A valine in a loop of ApaG, a protein from Shewanella, lies against several side chains of the 87-residue minibinder considered here. Beside it runs a target strand whose backbone pairs with a strand of the binder.

Target sequence: MSFPIDSIKIKVESHFLAQQSSLLEGKYVFSYTVTIVNLSDINVTLKSRHWIITDANGAESQVKGPGVVGETPTIAPNNAYQYTSGTVFETPVGFMHGRYTMESGLGETFEASIPSFRLAMPGVMQ

Starting binder: MSKKRKKKVKLEAQIPSDEPPSEEEKKWIKNIFFGMLSQYIKEHGDFSEEEKKEIFEQLDKAIEEQFKKGPTKDGQLDLRVLVLLPQ

The two are predicted to dock like this:
């Protein structure tokens, strides 16, 4: 029986950092806070992340690597792991989505998808 | 209120760069981390001015340590800090 991937819940909350942004230089700074909740009854370990980032001009970039924040955290049943990352866009609107590669306490490797979310400077039309 | 352990705040950023950051770039990068931590603090508690000073001094020192690493082979400044907040 495969690990029930739907038991891993991922929430992302983003904020525009106006004081750190420079419209003159085309730098639109955002933070995003990721919360990963393990609702299964087995430990899971975050091994790597893969982000796909798209700006308003359609330019795409990726961030890939082991762990997050220099860690490969193990998330116990009914516990959560949270971290915050900063990102800089050249447009006042952009989108991110991606996945985490994870390993269950029984050794199965699986991917948990991160649903697309929008990052936008306040007042910019949808 | 006494706690078993302090709250850990985990902050990161990946900044495209093929070279060590200039002093101007370091200031800008620190300001990004400052903004991230300020937003977190606004959402997660009330701290005295003395506590805030200590928290942000902790952040500044941690970022300076991260700058010593330089860019990765893929042309990224991969900056990762841990800040401990009183609770």
């Amino acid at each position: 029986m495969s690990f029930p991937i739907d038991s891993i819940k991922i929430k992302v909350e983003s904020h525009f950092l106006a004081q750190q942004s420079s419209l003159l230089e085309g730098k639109y700074v955002f933070s995003y806070t990721v919360t990963i909740v393990n609702l299964s009854d087995i430990n899971v370990t975050l091994k790597s992340r893969h982000w796909i980032i798209t700006d308003a001009n359609g330019a795409e970039s990726q961030v890939k690597g082991p762990g997050v924040v220099g860690e490969t955290p193990t998330i116990a049943p009914n516990n959560a792991y949270q971290y915050t990352s900063g990102t800089v866009f050249e447009t006042p609107v952009g989108f991110m989505h991606g996945r985490y590669t994870m390993e269950s306490g029984l050794g199965e490797t699986f991917e948990a998808s991160i649903p697309s979310f929008r990052l936008a400077m306040p007042g910019v039309m949808q | 209120m006494s706690k078993k352990r302090k709250k850990k705040v985990k902050l990161e950023a990946q900044i495209p760069s093929d070279e060590p950051p200039s002093e101007e770039e370091k200031k800008w990068i620190k300001n990004i981390f400052f903004g991230m931590l300020s937003q977190y603090i606004k959402e997660h508690g009330d701290f005295s001015e003395e506590e805030k000073k200590e928290i942000f001094e902790q952040l500044d020192k941690a970022i300076e340590e991260q700058f010593k690493k330089g860019p990765t082979k893929d042309g990224q400044l991969d900056l990762r800090v841990l800040v401990l907040l009183p609770q």

That valine is the target's Val69, touched by the binder's Lys10, Glu12 and Arg80. The binder's first strand pairs with target Thr84 and Gly86, while its first helix lies across target His15, Gln20 and Val29. All structures and binding outcomes here are computed predictions, not measurements. Each step makes one swap in the baseline, the best binder so far.

The first step is Arg80→Asn, on the binder's second strand. The arginine rests on target Val69 and Gly70, close to target Arg49. The predicted affinity with asparagine exceeds that of the baseline, and the swap is kept. Asn80 retains the packing and hydrogen-bonds to the Gly70 backbone, while binder Lys10 gains a salt bridge to target Glu71. Trading charge repulsion for a hydrogen bond probably accounts for the gain.

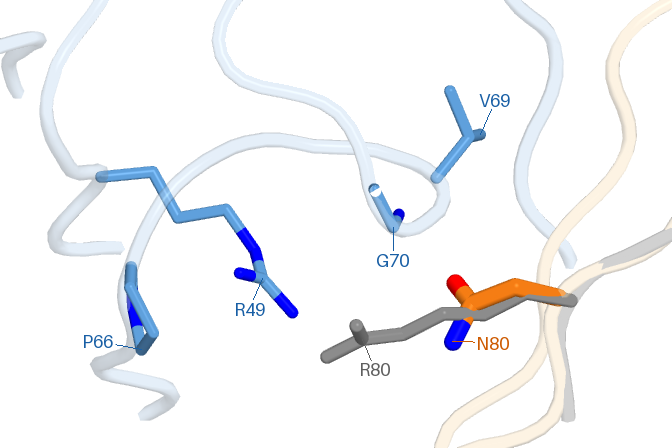
Arg80→Asn, with the old side chain gray, the new one orange, and target Arg49, Pro66, Val69 and Gly70 blue. These views use one predicted model apiece and draw its polar contacts as dashes; the text counts only contacts that most of the models share.

Ala13→Arg alters a first-strand residue that only grazes target Ser85 and Gly86. Modelled with the target, the variant seems a far weaker binder and is dropped. It has no reliable placement, so contacts cannot explain the result, though a long, charged side chain may be hard to accommodate beside the paired strands.

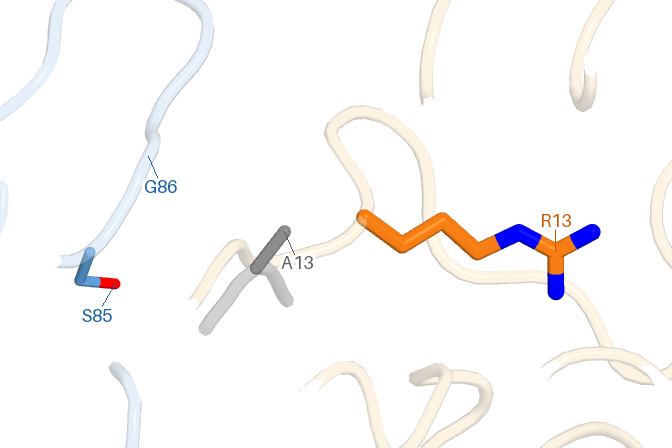
Ala13→Arg, laid onto the earlier design's pose, beside target Ser85 and Gly86.

Next door comes Glu12→Arg. The glutamate pairs through its backbone with target Thr84 and Gly86, touches target Tyr83, and hydrogen-bonds to the target's Ser85 and Val69 backbone. The predicted verdict is much worsened binding, so glutamate stays. The complex becomes uncertain, perhaps because arginine cannot replace a carboxylate as a hydrogen-bond acceptor.

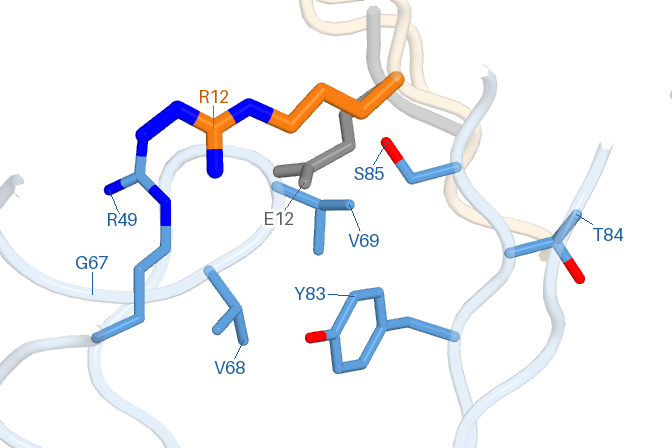
Glu12→Arg among target Arg49, Val69, Tyr83, Thr84 and Ser85.

In the first helix, Trp28→Ile replaces a ring that lies against target Lys27 and Val88. The swap leaves the binder's predicted hold about as it was, and is not adopted. Ile28 makes no lasting contact and binder Ile32 leaves target Val29, but binder Asn31 gains a hydrogen bond to the backbone of target Gln20. These changes may roughly cancel.

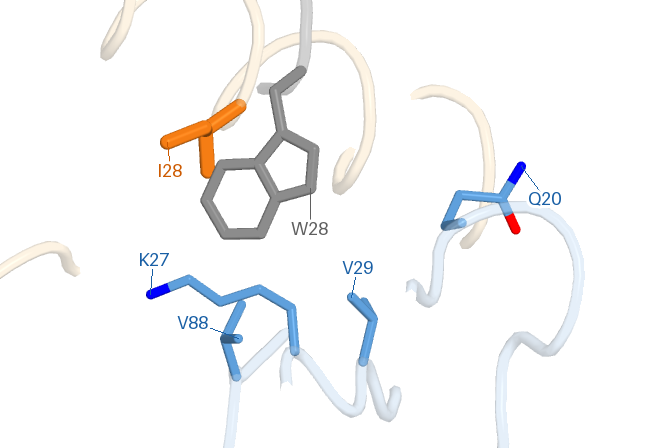
Trp28→Ile with target Gln20, Lys27, Val29 and Val88.

Glu12→Ile puts a branched hydrocarbon where glutamate hydrogen-bonds to the target's Ser85 and Val69 backbone. The computed affinity trails the baseline's by a wide margin, and the swap is discarded. No dependable binding geometry emerges. Isoleucine generally suits strands, but that apparently cannot make up for losing the polar group.

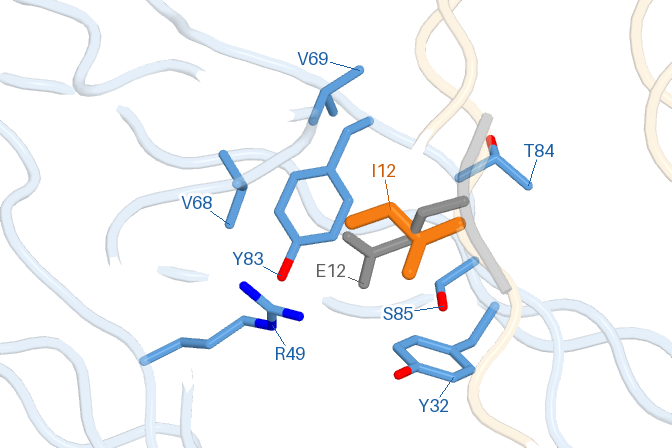
Glu12→Ile near target Tyr32, Arg49, Val69 and Ser85.

Glu12→Asp shortens the same side chain, which also leans on target Val69, Tyr83 and Ser85, by one methylene. In the modelled complex this variant appears the stronger binder, and it becomes the baseline. Asp12 keeps the hydrogen bonds to target Val69, Ser85 and Gly86, but gives up the one to Thr84 and the packing on Tyr83 and Ser85. Elsewhere, binder Pro16 meets target Val63, binder Trp28 meets target Val29, and binder Asn31 bonds to the backbone of target Gln20. The shorter acid may let the whole binder settle more comfortably.

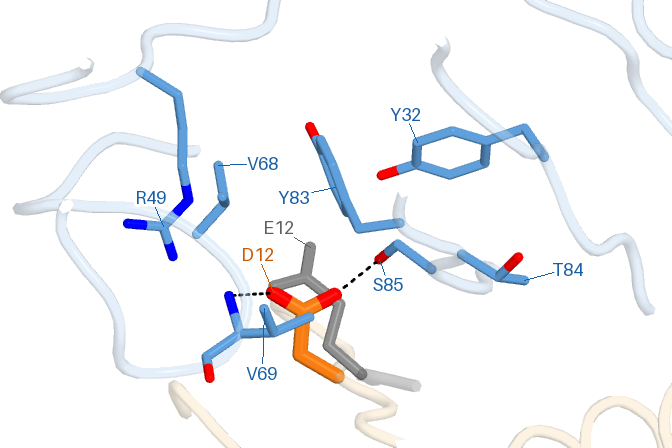
Glu12→Asp with target Arg49, Val69, Tyr83, Thr84 and Ser85.

Asp12→Tyr now places an aromatic ring at the position bonded to target Val69, Ser85 and Gly86. Predicted binding is greatly worsened, and aspartate remains. The model cannot place this variant with confidence. Together with arginine and isoleucine, the result suggests that this spot calls for an acid.

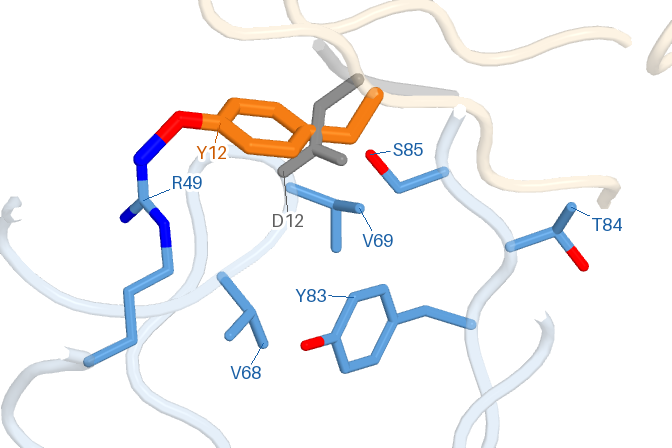
Asp12→Tyr beside target Arg49, Val68, Val69, Tyr83 and Ser85.

On the same strand, Lys10→Tyr replaces a residue that lies on target Val69 and forms a salt bridge with target Glu71. The swap leaves the modelled hold looser and is set aside. Tyr10 touches both residues, adds target Tyr81 and Tyr83, and pairs with the target's Thr84 backbone. However, the salt bridge is gone, and binder Gln14 and Pro16 lose target Arg49 and Val63. The added packing apparently does not repay those losses.

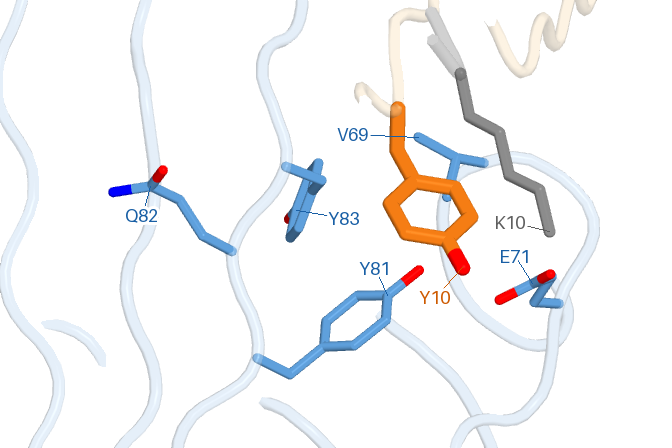
Lys10→Tyr with target Val69, Glu71, Tyr81 and Tyr83.

Trp28→His returns to the helix, where the tryptophan now touches target Ser21, Ser22, Glu25, Lys27 and Val29. The expected affinity falls short of the baseline's, so tryptophan stays. His28 merely brushes target Lys27, and contacts along the binder's first strand shift. Lost packing may contribute, but isoleucine also lost its contacts at no clear cost in an earlier baseline. The difference could lie in histidine's polarity or in the broader patch the tryptophan now covers.

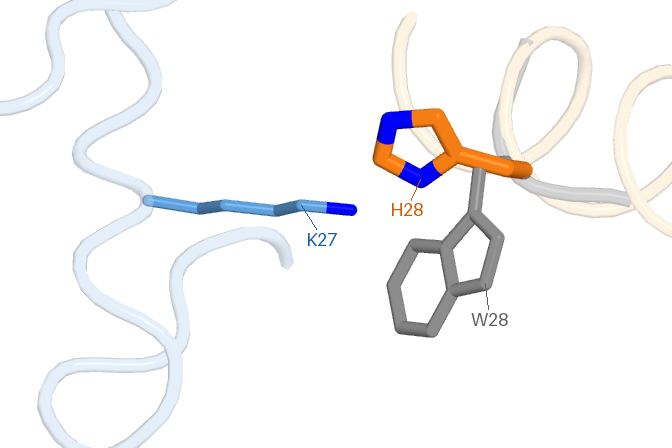
Trp28→His near target Lys27, with the old binder laid onto the new pose.

Lys10→Val puts a short, branched side chain in place of the lysine that meets target Val69 and Glu71. As modelled, the variant looks a much weaker binder and is not kept. Val10 touches target Val69 and Tyr83 and pairs with target Thr84, but offers no salt bridge, and binder Asp12 loses its hydrogen bond to the Val69 backbone. Both swaps at this position point to the value of a long, positive side chain.

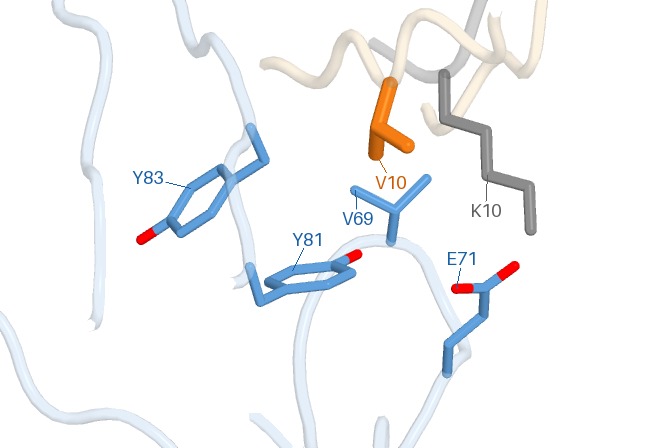
Lys10→Val among target Val69, Glu71, Tyr81 and Tyr83.

In a binder loop, Asp74→Tyr changes a residue that rests against target Lys64. The computed verdict is sharply worsened binding, and the baseline stands. Tyr74 hardly reaches Lys64, binder Lys27 loses a salt bridge to target Glu25, and binder Trp28 leaves target Val29. Removing an acid near a lysine plausibly costs some attraction, although the local contact alone does not explain so large a drop.

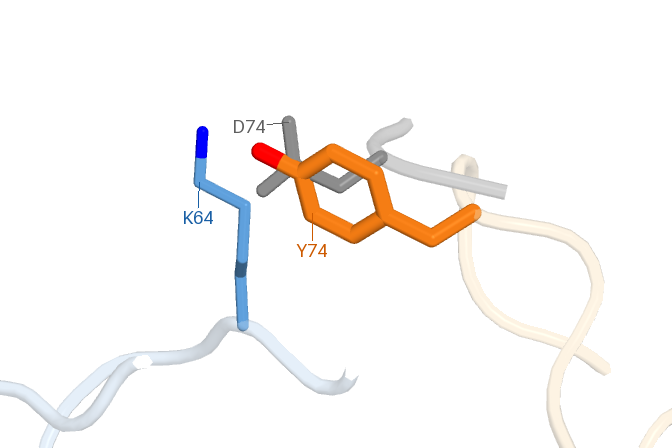
Asp74→Tyr beside target Lys64.

Lys27→Thr, in the binder's first helix, replaces the lysine that forms that salt bridge with target Glu25. The predicted hold is looser, so lysine is retained. Thr27 has no steady partner on the target, and the first strand gains contacts at binder Lys10 and Leu11 while others are lost at Gln14 and Pro16. The missing charge pair is the simplest explanation.

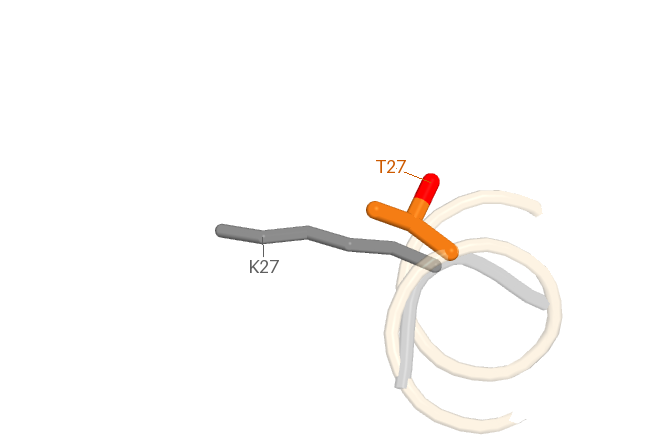
Lys27→Thr, with the old binder laid onto the new pose and no target residue near enough to draw.

Ala13→Leu enlarges the first-strand alanine that skims target Ser85 and Gly86. The predicted affinity surpasses the baseline's, and the swap is carried forward. Leu13 sits against Gly86. Binder Lys10 trades its packing on target Glu71 for target Tyr81, Tyr83 and a backbone bond to Thr84, while binder Gln14 and Pro16 lose target Arg49 and Val63. Leucine probably fills space over the glycine, which suggests that arginine's difficulty here lies in its charge or reach more than in bulk alone.

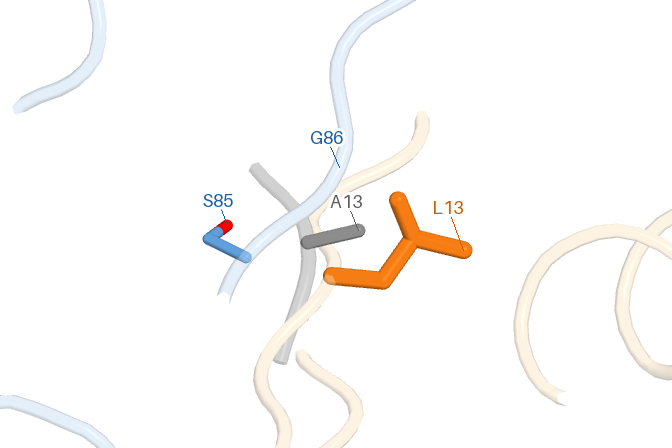
Ala13→Leu with target Ser85 and Gly86.

Glu43→Asp shortens a first-helix acid that touches and hydrogen-bonds to target His15, near the like charge of target Glu13. The modelled variant seems about equal as a binder, and glutamate stays. Asp43 no longer packs against His15, and binder Gln39 loses its hydrogen bond to that histidine. The acid's own hydrogen bond and the nearby repulsion both persist, which may be why little changes.

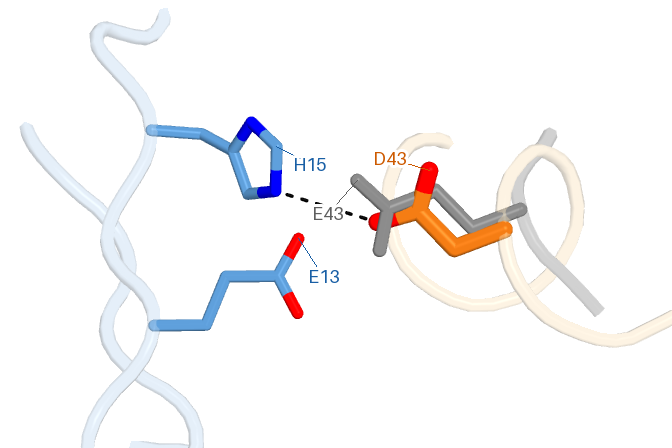
Glu43→Asp beside target Glu13 and His15.

On the same helix, Asn31→Val replaces an amide that both touches and hydrogen-bonds to target Gln20. Binding is predicted to worsen greatly, and the swap is rejected. Val31 keeps the touch but cannot make the side-chain hydrogen bond. With no other contact changing, that bond is the likely cause, perhaps compounded by valine's poor fit in helices.

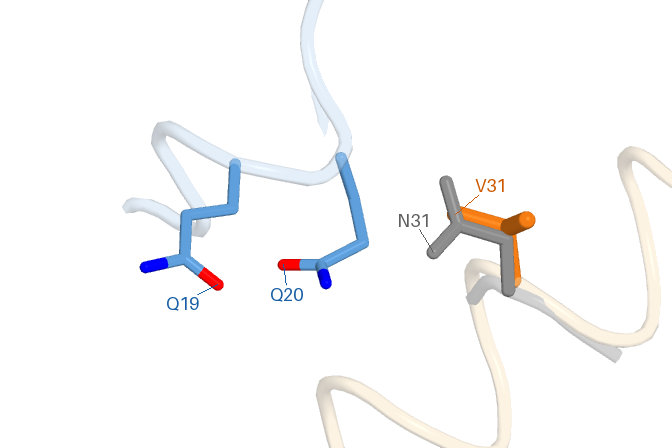
Asn31→Val with target Gln19 and Gln20.

Asn80→Met revisits the second strand, where asparagine lies on target Val69 and Gly70 and bonds to the Gly70 backbone. The swap loosens the computed hold, so asparagine remains. Met80 keeps only the Val69 contact, although binder Lys10 regains its packing on target Glu71. A nonpolar side chain seems a poorer partner for the exposed backbone of this loop.

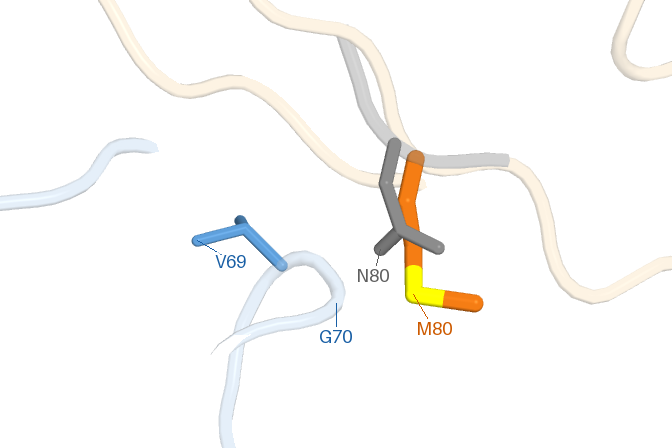
Asn80→Met beside target Val69 and Gly70.

Asn80→Lys gives the same neighbour of target Val69 and Gly70 a positive charge. The predicted affinity lags far behind the baseline's, and the swap is dropped. Lys80 touches both residues but lacks the hydrogen bond, as arginine and methionine do. It may also restore repulsion with target Arg49, though the modelled contacts do not show this.

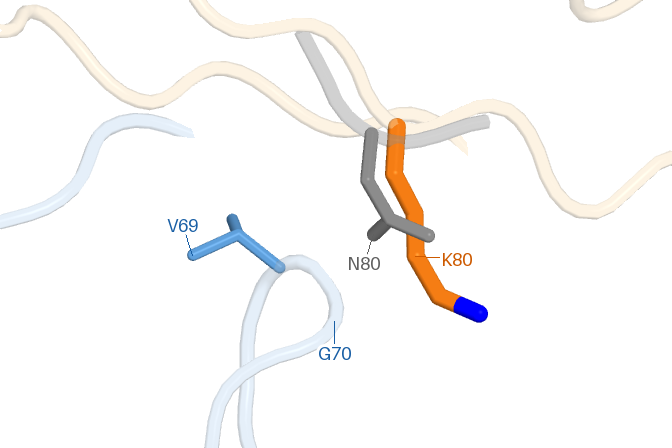
Asn80→Lys with target Val69 and Gly70.

Gly35→Phe adds a ring where the first helix only just meets target Leu17 and Gln20. In the model the variant appears a far weaker binder, and glycine stays. Phe35 lies against both residues, and binder Gln14 gains hydrogen bonds to target Tyr32, Gly86 and Val88, but binder Lys10 loses target Tyr81, Tyr83 and its backbone bond to Thr84. The ring may act as a wedge that shifts the strand pairing.

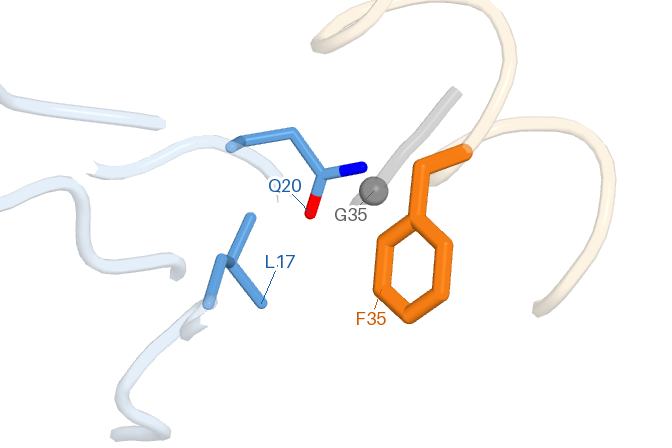
Gly35→Phe beside target Leu17 and Gln20.

The best design overall carries Arg80→Asn, Glu12→Asp and Ala13→Leu. It is predicted to bind far better than the starting binder, and its interface is modelled with confidence.

Final binder: MSKKRKKKVKLDLQIPSDEPPSEEEKKWIKNIFFGMLSQYIKEHGDFSEEEKKEIFEQLDKAIEEQFKKGPTKDGQLDLNVLVLLPQ

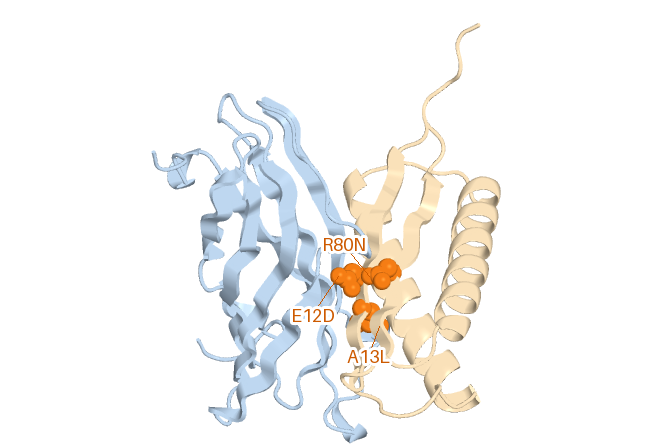
The whole final complex, with the target pale blue, the binder pale orange, and the side chains that differ from the start as orange spheres.

The predictions favor a binder whose first strand pairs with target Thr84 through Gly86. Along that strand, they prefer lysine at position 10, reaching target Glu71, and leucine at 13, covering target Gly86. Position 12 calls for an acid, preferably aspartate, although its hydrogen bond to the target's Val69 backbone is absent from the final model. On the second strand, asparagine at 80 suits the backbone of target Gly70.

On the binder's helix, the models favor Asn31 for bonding to target Gln20, glycine at 35 and lysine at 27. Position 28 does about equally well with tryptophan or isoleucine where they are compared, and less well with histidine, while either acid at 43 serves target His15. In the binder's loop, Asp74 is preferred to tyrosine. The changes to avoid are positive charge at 12, 13 or 80, a bulky ring at 35, and hydrophobic replacements for the polar side chains at 10, 12, 31 and 80, even when they add contacts.